The surface of bacterial steroid delta-isomerase covered by the nanobody consisted of a short stretch of helix and several neighbouring loops. All structures and outcomes described here were computed rather than measured, and real binding may differ from them.

The target sequence was: MDNTHKIATVHKYVEAFANSDIQLIREIYAEDAVVEDPVGSEPHVGIDAVVRFYEGAFATGARLALTGDVRCAGNAAAFPFKVIMEGIDISPIDVFEFNDAGKVVKMKAYWGG

The starting nanobody sequence was: QVQLQESGGGLVAAGGSLRLSCAASGNTSSLYRMGWYRQAPGKERELVASITVNGNAEYADSVKGRFTISRDNAKNTVYLAMASLKPEDTAVYYCAAGDLAGFGRPPDDENAYDYWGQGTQVTVSS

Here is the predicted structure of the unmutated complex.
């Protein structure tokens, strides 16, 4: 997996929040994706649960702003960002793990403590 | 962690009013949903009302038109104004709060809430 695709996927993720575009979420994630956000919480398993999670986030009007470079290694990309949402003050790091088809199969979000 | 402290419960005659408060303290920077559940003796705990940081409120059908939830984001405090109280509103009322992990879960799913108060008794006499 080259780094260009991993970095482009991170920017697509940011764009999904900017436009409340659930179809971009479906393009990013594998059918069997697992999202753990934050790490330690009950995960969202499978694309239907993942879509419901992001639909909830999009309904709040949340936006993301990258706060540093996307960092790539192996089958993964990690990126720091700030959530732009009234009343919320968190600066997570997310890690995408990609499968051989270039879809995100695992996502872990580091925040909350 | 987050701590939730309820206040405002008590005994009231049917047709009366009460106002519950719940203050959140601690690491509150990720809380987006707060709400009230209630549990009458021998019954399951049930959603009464919830409100997001954006002000979107949801109500159980049994309290619509009688109860109003509101939120003060600067104080991390949620309020439940209860009017036209009935004996069937008698219950322990629990404050609940959820962080961003609860996105995509409905407000009546207890898994949408990470933190729970100790509860405050509301008793409505006939």
């Amino acid at each position: 997996m080259d780094n260009t695709h991993k970095i482009a996927t991170v920017h697509k993720y940011v764009e999904a929040f900017a436009n409340s575009d659930i179809q971009l979420i479906r393009e990013i994630y594998a059918e069997d994706a697992v999202v753990e956000d934050p790490v330690g919480s009950e995960p969202h398993v499978g694309i239907d649960a993942v879509v419901r999670f992001y639909e909830g986030a999009f309904a709040t009007g949340a936006r993301l702003a990258l706060t540093g470079d996307v960092r790539c290694a192996g089958n993964a990309a990690a990126f720091p960002f700030k959530v732009i949402m009234e009343g919320i003050d968190i600066s997570p790091i997310d890690v995408f793990e990609f499968n051989d088809a270039g879809k995100v199969v695992k996502m872990k979000a580091y925040w909350g403590g | 962690q987050v701590q939730l402290q309820e206040s405002g419960g008590g005994l009231v005659a049917a047709g009366g009013s009460l106002r519950l408060s719940c203050a959140a303290s601690g690491n509150t920077s990720s809380l987006y949903r707060m709400g009230w559940y209630r549990q009458a003796p021998g019954k399951e705990r049930e959603l009464v009302a919830s409100i997001t940081v954006n002000g979107n409120a949801e109500y159980a059908d049994s309290v619509k038109g009688r109860f109003t939830i509101s939120r003060d984001n600067a104080k991390n405090t949620v309020y439940l104004a209860m009017a036209s109280l009935k004996p069937e509103d008698t219950a322990v009322y629990y404050c609940a709060a959820g962080d961003l992990a609860g996105f995509g879960r409905p407000p009546d799913d207890e898994n949408a809430y990470d933190y729970w108060g100790q509860g405050t008794q509301v008793t409505v006499s006939s």

Residues were numbered sequentially along each chain, not by an antibody scheme. On the target, the helical part of the site comprised R52, F53, G56, A57 and T60, while the loops supplied P38, H44, G61, the run from M85 to I90, and W111. Each step made substitutions in the baseline, the best binder up to that point. The starting nanobody could not be placed reliably on the target, so no contacts could be assigned to it.

The first step combined L31F in CDR1 with A101N in CDR3 and was predicted to destabilize binding. It replaced an aliphatic side chain with an aromatic ring and a methyl group with a polar amide. Neither design had a dependable pose, so contacts could not explain the loss.

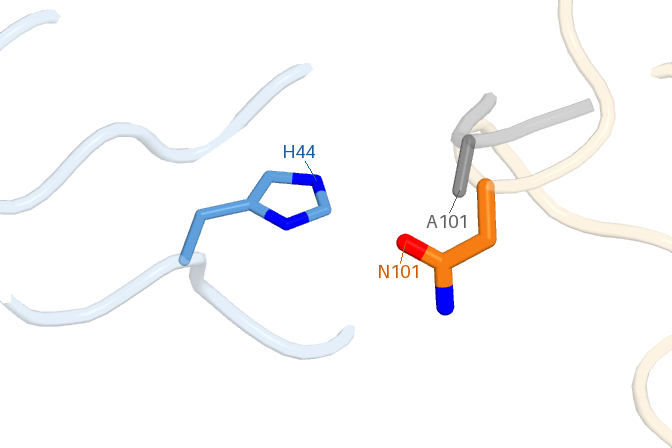
A101N is shown near target H44, with the old binder laid onto the new pose, the old side chain in gray, the new one in orange and the target in blue. Dashes in these pictures mark polar contacts in a single prediction; some don't hold up in repeat predictions, and the text doesn't count them.

With S30P and L31I in CDR1 and D99L in CDR3, the complex was expected to be less stable. Proline restricted the backbone, isoleucine added branching beside it, and leucine removed a negative charge. The pose remained uncertain, and their effects could not be separated.

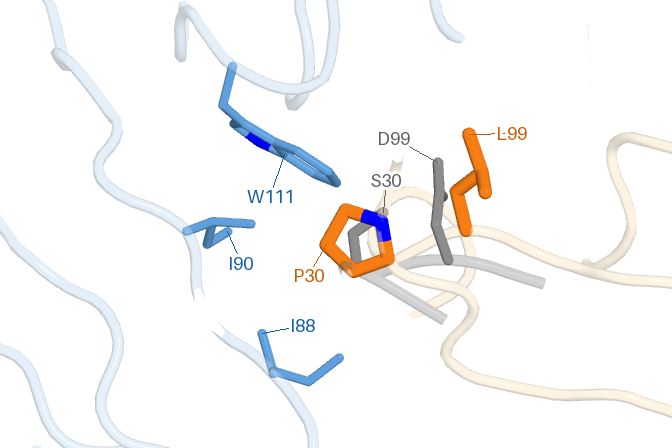
S30P and D99L are shown with target I88, I90 and W111.

The variant carrying V53H in CDR2 and L100I in CDR3 was modelled as a weaker binder than the baseline. A small hydrophobic residue became a polar ring, and a leucine changed shape while remaining hydrophobic. No trustworthy contacts were available to show which mattered.

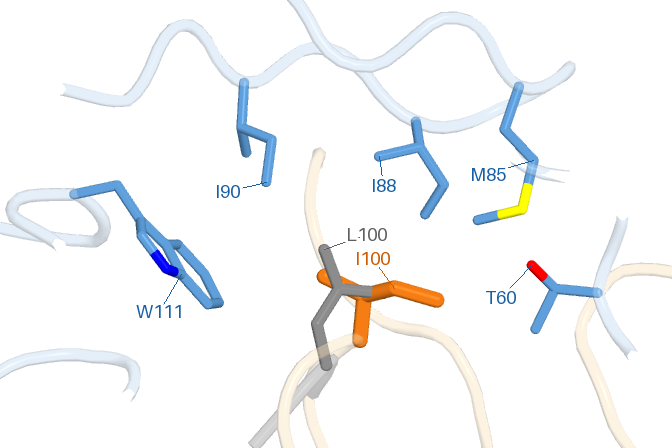
L100I is shown with target T60, M85, I88, I90 and W111.

Relative to the baseline, N56I in CDR2 was predicted to bind about equally well. Trading an amide for a hydrocarbon side chain left the placement of the nanobody unresolved, and the substitution was not kept.

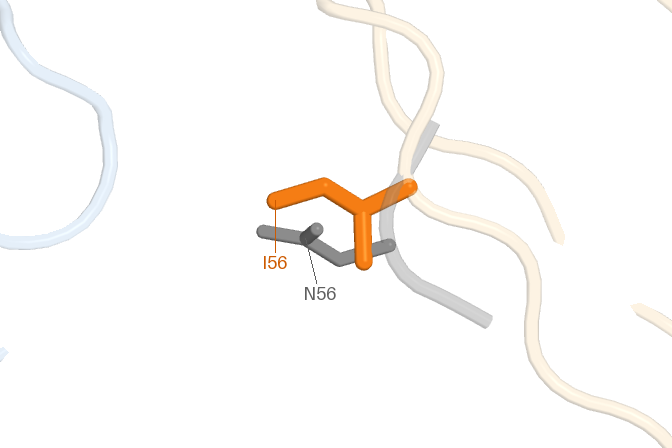
N56I is shown with no target residue close enough to be drawn.

L31N, made alone in CDR1, was computed to be destabilizing for binding. This suggested that leucine served better than a polar amide here, although without a settled pose the cause could have lain either at the interface or within the loop.

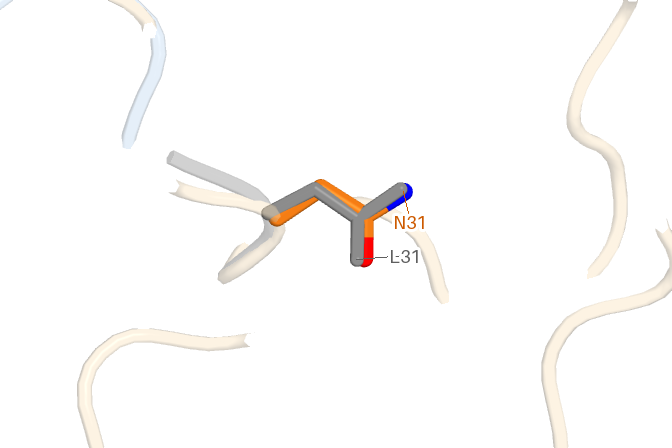
L31N is shown without target residues, none being near enough to draw.

When the binder acquired Y32R in CDR1 and F103Y in CDR3, the predicted complex became less stable. One aromatic ring gave way to a flexible, positively charged side chain, and another gained a hydroxyl. Contacts again offered no explanation, and the starting sequence remained the baseline.

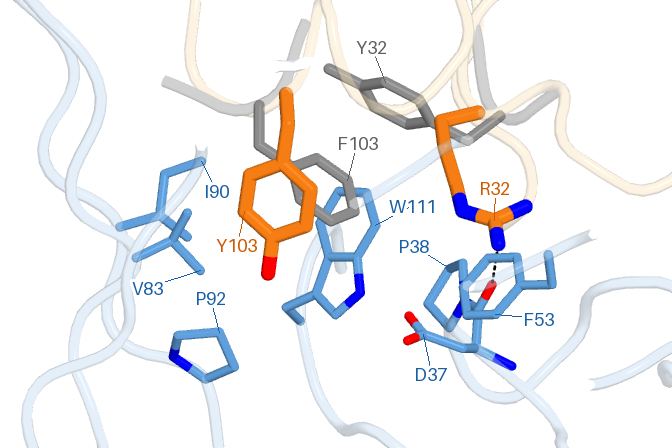
F103Y and Y32R are shown with target residues including P38, F53, I90 and W111, the old binder laid onto the new pose.

The variant with S29N in CDR1 and D99N and S101 in place of alanine (A101S) in CDR3 was predicted to bind more tightly than the baseline. A defined pose now emerged. Binder N29 rested against target D89, formed a backbone-to-backbone hydrogen bond with it, and also hydrogen-bonded to its main chain in a manner suited to an asparagine amide. Binder N99 lay against target W111, while S101 only grazed target D37, P38, S41, H44, F53 and W111. The pairing with D89 may have fixed the register of CDR1 along the target, but no substitution was tested alone. All three were carried forward.

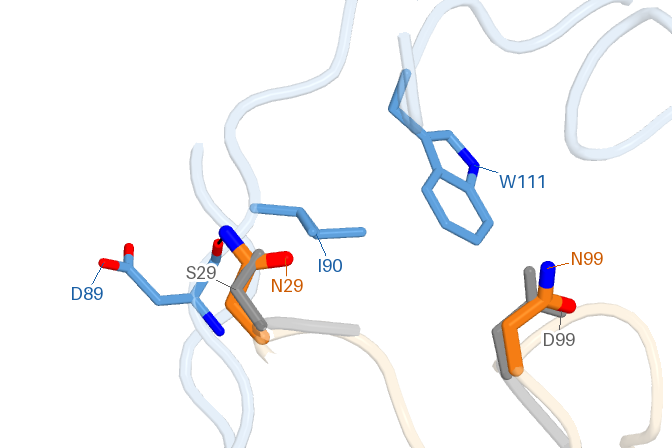
S29N and D99N are shown with target D89, I90 and W111.

Against this new baseline, N29L in CDR1 with N54S in CDR2 was predicted to bind far worse. Binder N29 had been hydrogen-bonded to target D89 and binder N54 had leaned on target T60, whereas the variant had no reliable placement. Leucine retained a backbone able to pair but had no polar side chain, and serine had less reach than asparagine. Either change could have contributed.

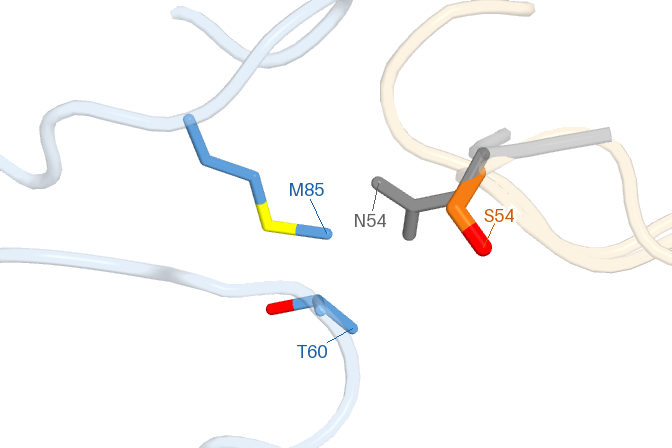
N54S is shown with target T60 and M85, the variant laid onto the earlier pose.

The pairing of S30V in CDR1 with F103V in CDR3 was computed to be strongly destabilizing. In the baseline, binder S30 sat against target W111, and binder F103 spread across target F53, G56, A57, T60 and M85. The variant lost its defined pose. Glycine and alanine leave a shallow patch on a helix where a flat ring can lie closely, and valine was probably too small to cover it, although S30V may have shared responsibility.

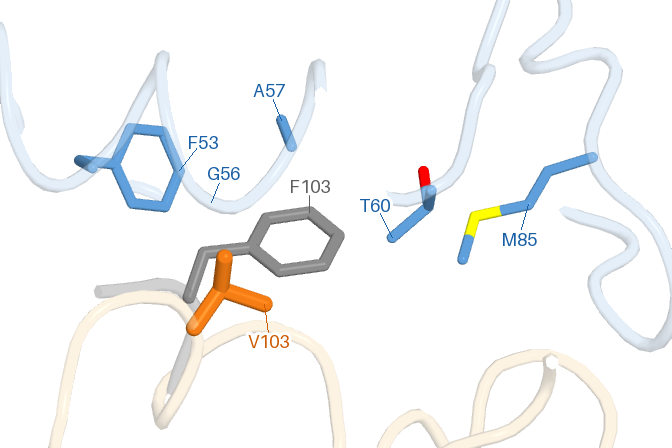
F103V is shown on the earlier pose with target F53, G56, A57, T60 and M85.

With N99D and G104Q, both in CDR3, the complex was expected to be more stable. The first restored the starting aspartate, which only brushed target W111 where asparagine had pressed against it. The second replaced a glycine that had skimmed target R52 and G56 with a glutamine resting on target F53. Elsewhere, binder V53 gained contact with target M85, and binder S101 settled against target P38 and W111. In exchange, binder S30, N54 and L100 eased away from target W111, T60 and I88, respectively.

The glutamine plausibly offered the aromatic ring a surface that glycine lacked, but the wider rearrangement and the paired substitution prevented a firm attribution. Asparagine at position 99 was evidently not required for a defined pose. Both substitutions entered the baseline.

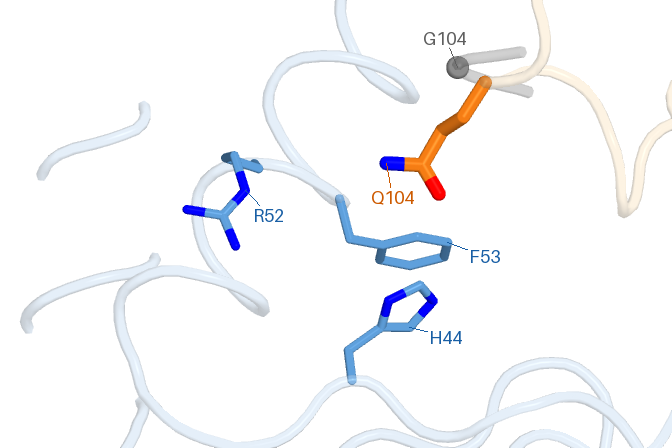
G104Q is shown with target H44, R52 and F53, the old binder laid onto the new pose.

The variant combining S30A in CDR1 with D99N and S101D in CDR3 was modelled as a far weaker binder. Binder S30 had lightly touched target I88, I90 and W111, D99 had brushed W111, and S101 had fitted against P38 and W111. Afterwards the pose was uncertain. Since N99 had been tolerated earlier, a likelier cause was the cost of placing a carboxylate against proline and tryptophan rings, or the loss of the S30 hydroxyl.

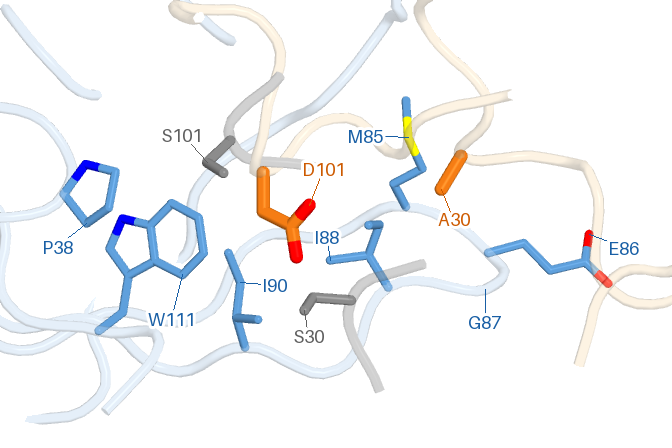
S101D and S30A are shown with target residues including P38, I88, I90 and W111.

Compared with the baseline, G55R in CDR2 was predicted to bind better. The glycine had made no persistent contact with the target, whereas the arginine formed a salt bridge with target E86. Because the substitution was made alone, the gain could be assigned to it, most plausibly because a long, positively charged side chain reached an acidic group that glycine could not. R55 was carried forward.

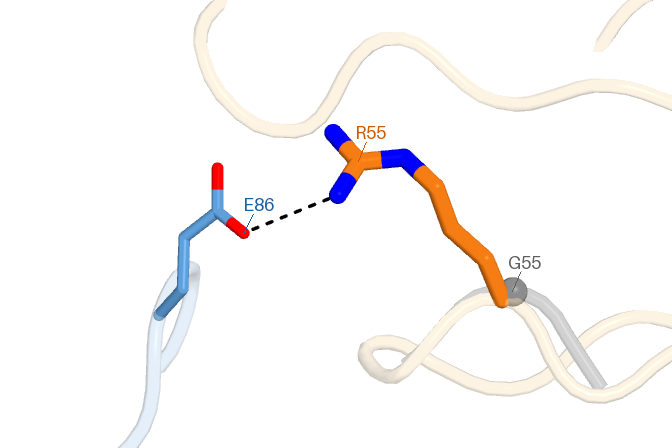
G55R is shown with target E86.

A step spanning all three CDRs, with S30I, R55N and S101W, was computed to destabilize binding severely. It removed the charge that had paired with target E86, and it enlarged both the serine beside target I88, I90 and W111 and the serine against target P38 and W111. No dependable pose remained. The lost salt bridge and crowding by the larger side chains were both reasonable explanations.

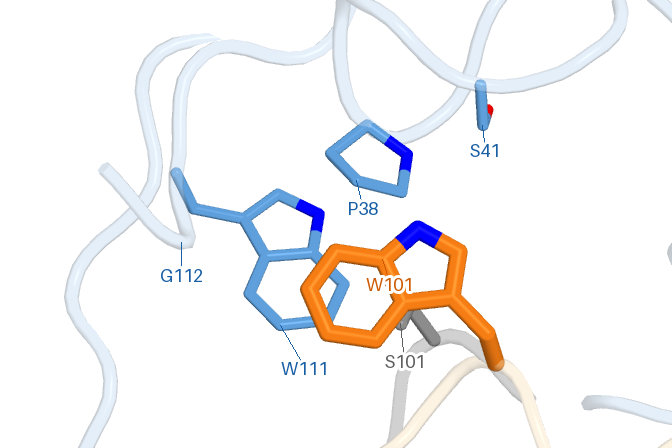
S101W is shown on the earlier pose with target P38, S41, W111 and G112.

Once the binder took on S30L and Y32N in CDR1, the complex was expected to be far less stable. Binder Y32 had lain against target T60 and M85, and S30 had made only glancing contacts, but the variant could not be placed with confidence. Asparagine probably could not replace the broad ring surface offered to the methionine, and leucine may have needed more room than position 30 allowed.

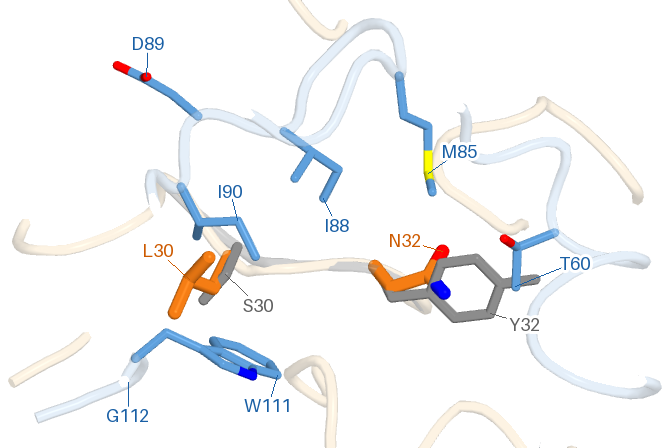
S30L and Y32N are shown on the earlier pose with target residues including T60, M85, I88, I90 and W111.

The variant with N29Y in CDR1 and F103K and Q104I in CDR3 was predicted to bind much more weakly than the baseline. It altered the residue hydrogen-bonded to target D89, the ring covering the target helix and the glutamine on target F53, and its pose became indeterminate. A charged lysine seemed poorly matched to the largely nonpolar helical patch, though any of the three could have been costly.

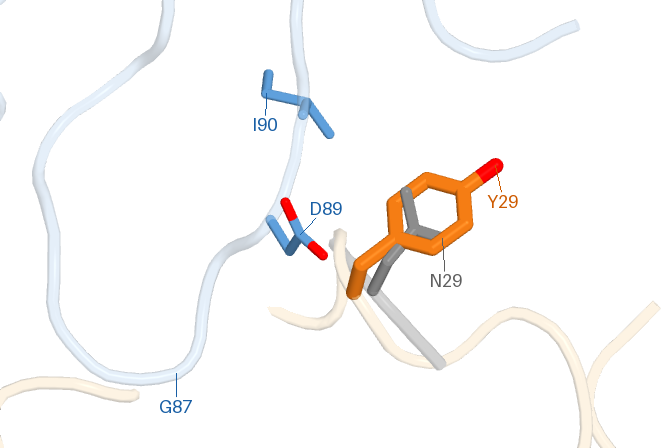
N29Y is shown on the earlier pose with target G87, D89 and I90.

Set against the baseline, L31R in CDR1 with L100I and S101M in CDR3 bound far worse in the prediction. Binder L31 had only grazed target I88, while L100 and S101 both met target W111, with S101 also against P38. The variant had no secure pose. Altered branching at position 100 and extra length at 101 may have spoiled the fit around the tryptophan, although an effect of the new charge could not be excluded.

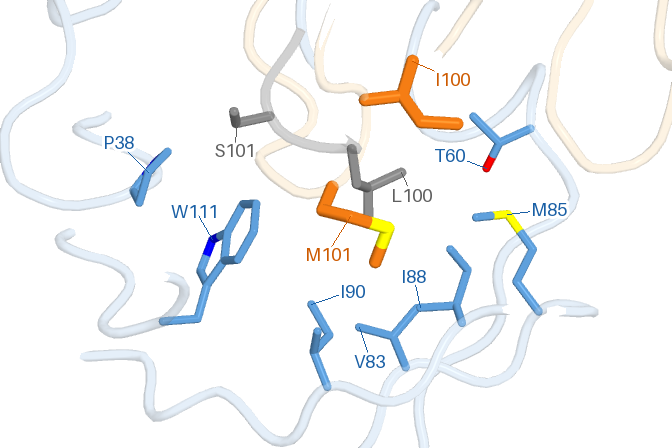
S101M and L100I are shown with target residues including P38, M85, I88, I90 and W111.

F103T, made alone in CDR3, was predicted to be strongly destabilizing. The phenylalanine had covered target F53, G56, A57 and T60, and with threonine the nanobody no longer had a clear position. This isolated what the valine and lysine variants had only suggested, that losing F103 was enough to undo the modelled interface. The likely reason was that a short, polar side chain could not reproduce the broad hydrophobic contact of the ring.

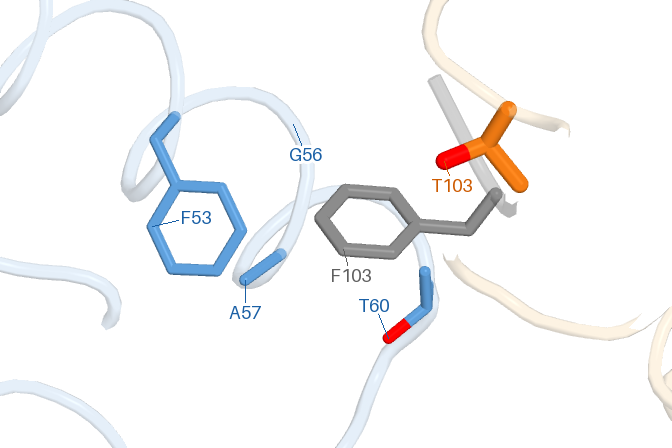
F103T is shown on the earlier pose with target F53, G56, A57 and T60.

The best design overall was the baseline established by G55R, which differed from the start by S29N, G55R, A101S and G104Q. It was predicted to bind far better than the starting nanobody, although confidence in its interface was only moderate.

Its sequence was: QVQLQESGGGLVAAGGSLRLSCAASGNTNSLYRMGWYRQAPGKERELVASITVNRNAEYADSVKGRFTISRDNAKNTVYLAMASLKPEDTAVYYCAAGDLSGFQRPPDDENAYDYWGQGTQVTVSS

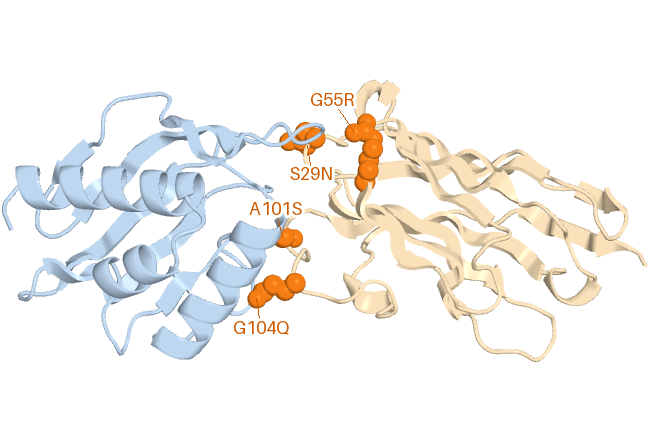
The whole final complex is shown with the target in pale blue, the binder in pale orange and the side chains that differ from the start as orange spheres.

Taken together, the predictions favored a binder that covered the target helix with an aromatic ring and made polar contacts along the neighbouring loop. The clearest evidence, from single substitutions, supported phenylalanine at binder position 103, over target F53, G56, A57 and T60, and arginine at position 55, opposite target E86. Combined substitutions gave more tentative support to a hydrogen-bonding asparagine at 29 beside target D89, tyrosine at 32 against T60 and M85, leucine at 100 on W111, a small serine at 101 against P38 and W111, and glutamine at 104 on F53. The modelled interface was completed by binder V53 against target M85, G87 and I88, binder N54 hydrogen-bonded to the backbone of target T60, and framework N73 against target G87.

The predictions disfavored short or charged replacements for binder F103, as well as asparagine in place of L31. Every variant that replaced S30 or put a bulky or charged residue at 101 also fared worse, always alongside other substitutions, so the computed preference, held with that caution, was for small, uncharged side chains at these two positions beside target W111.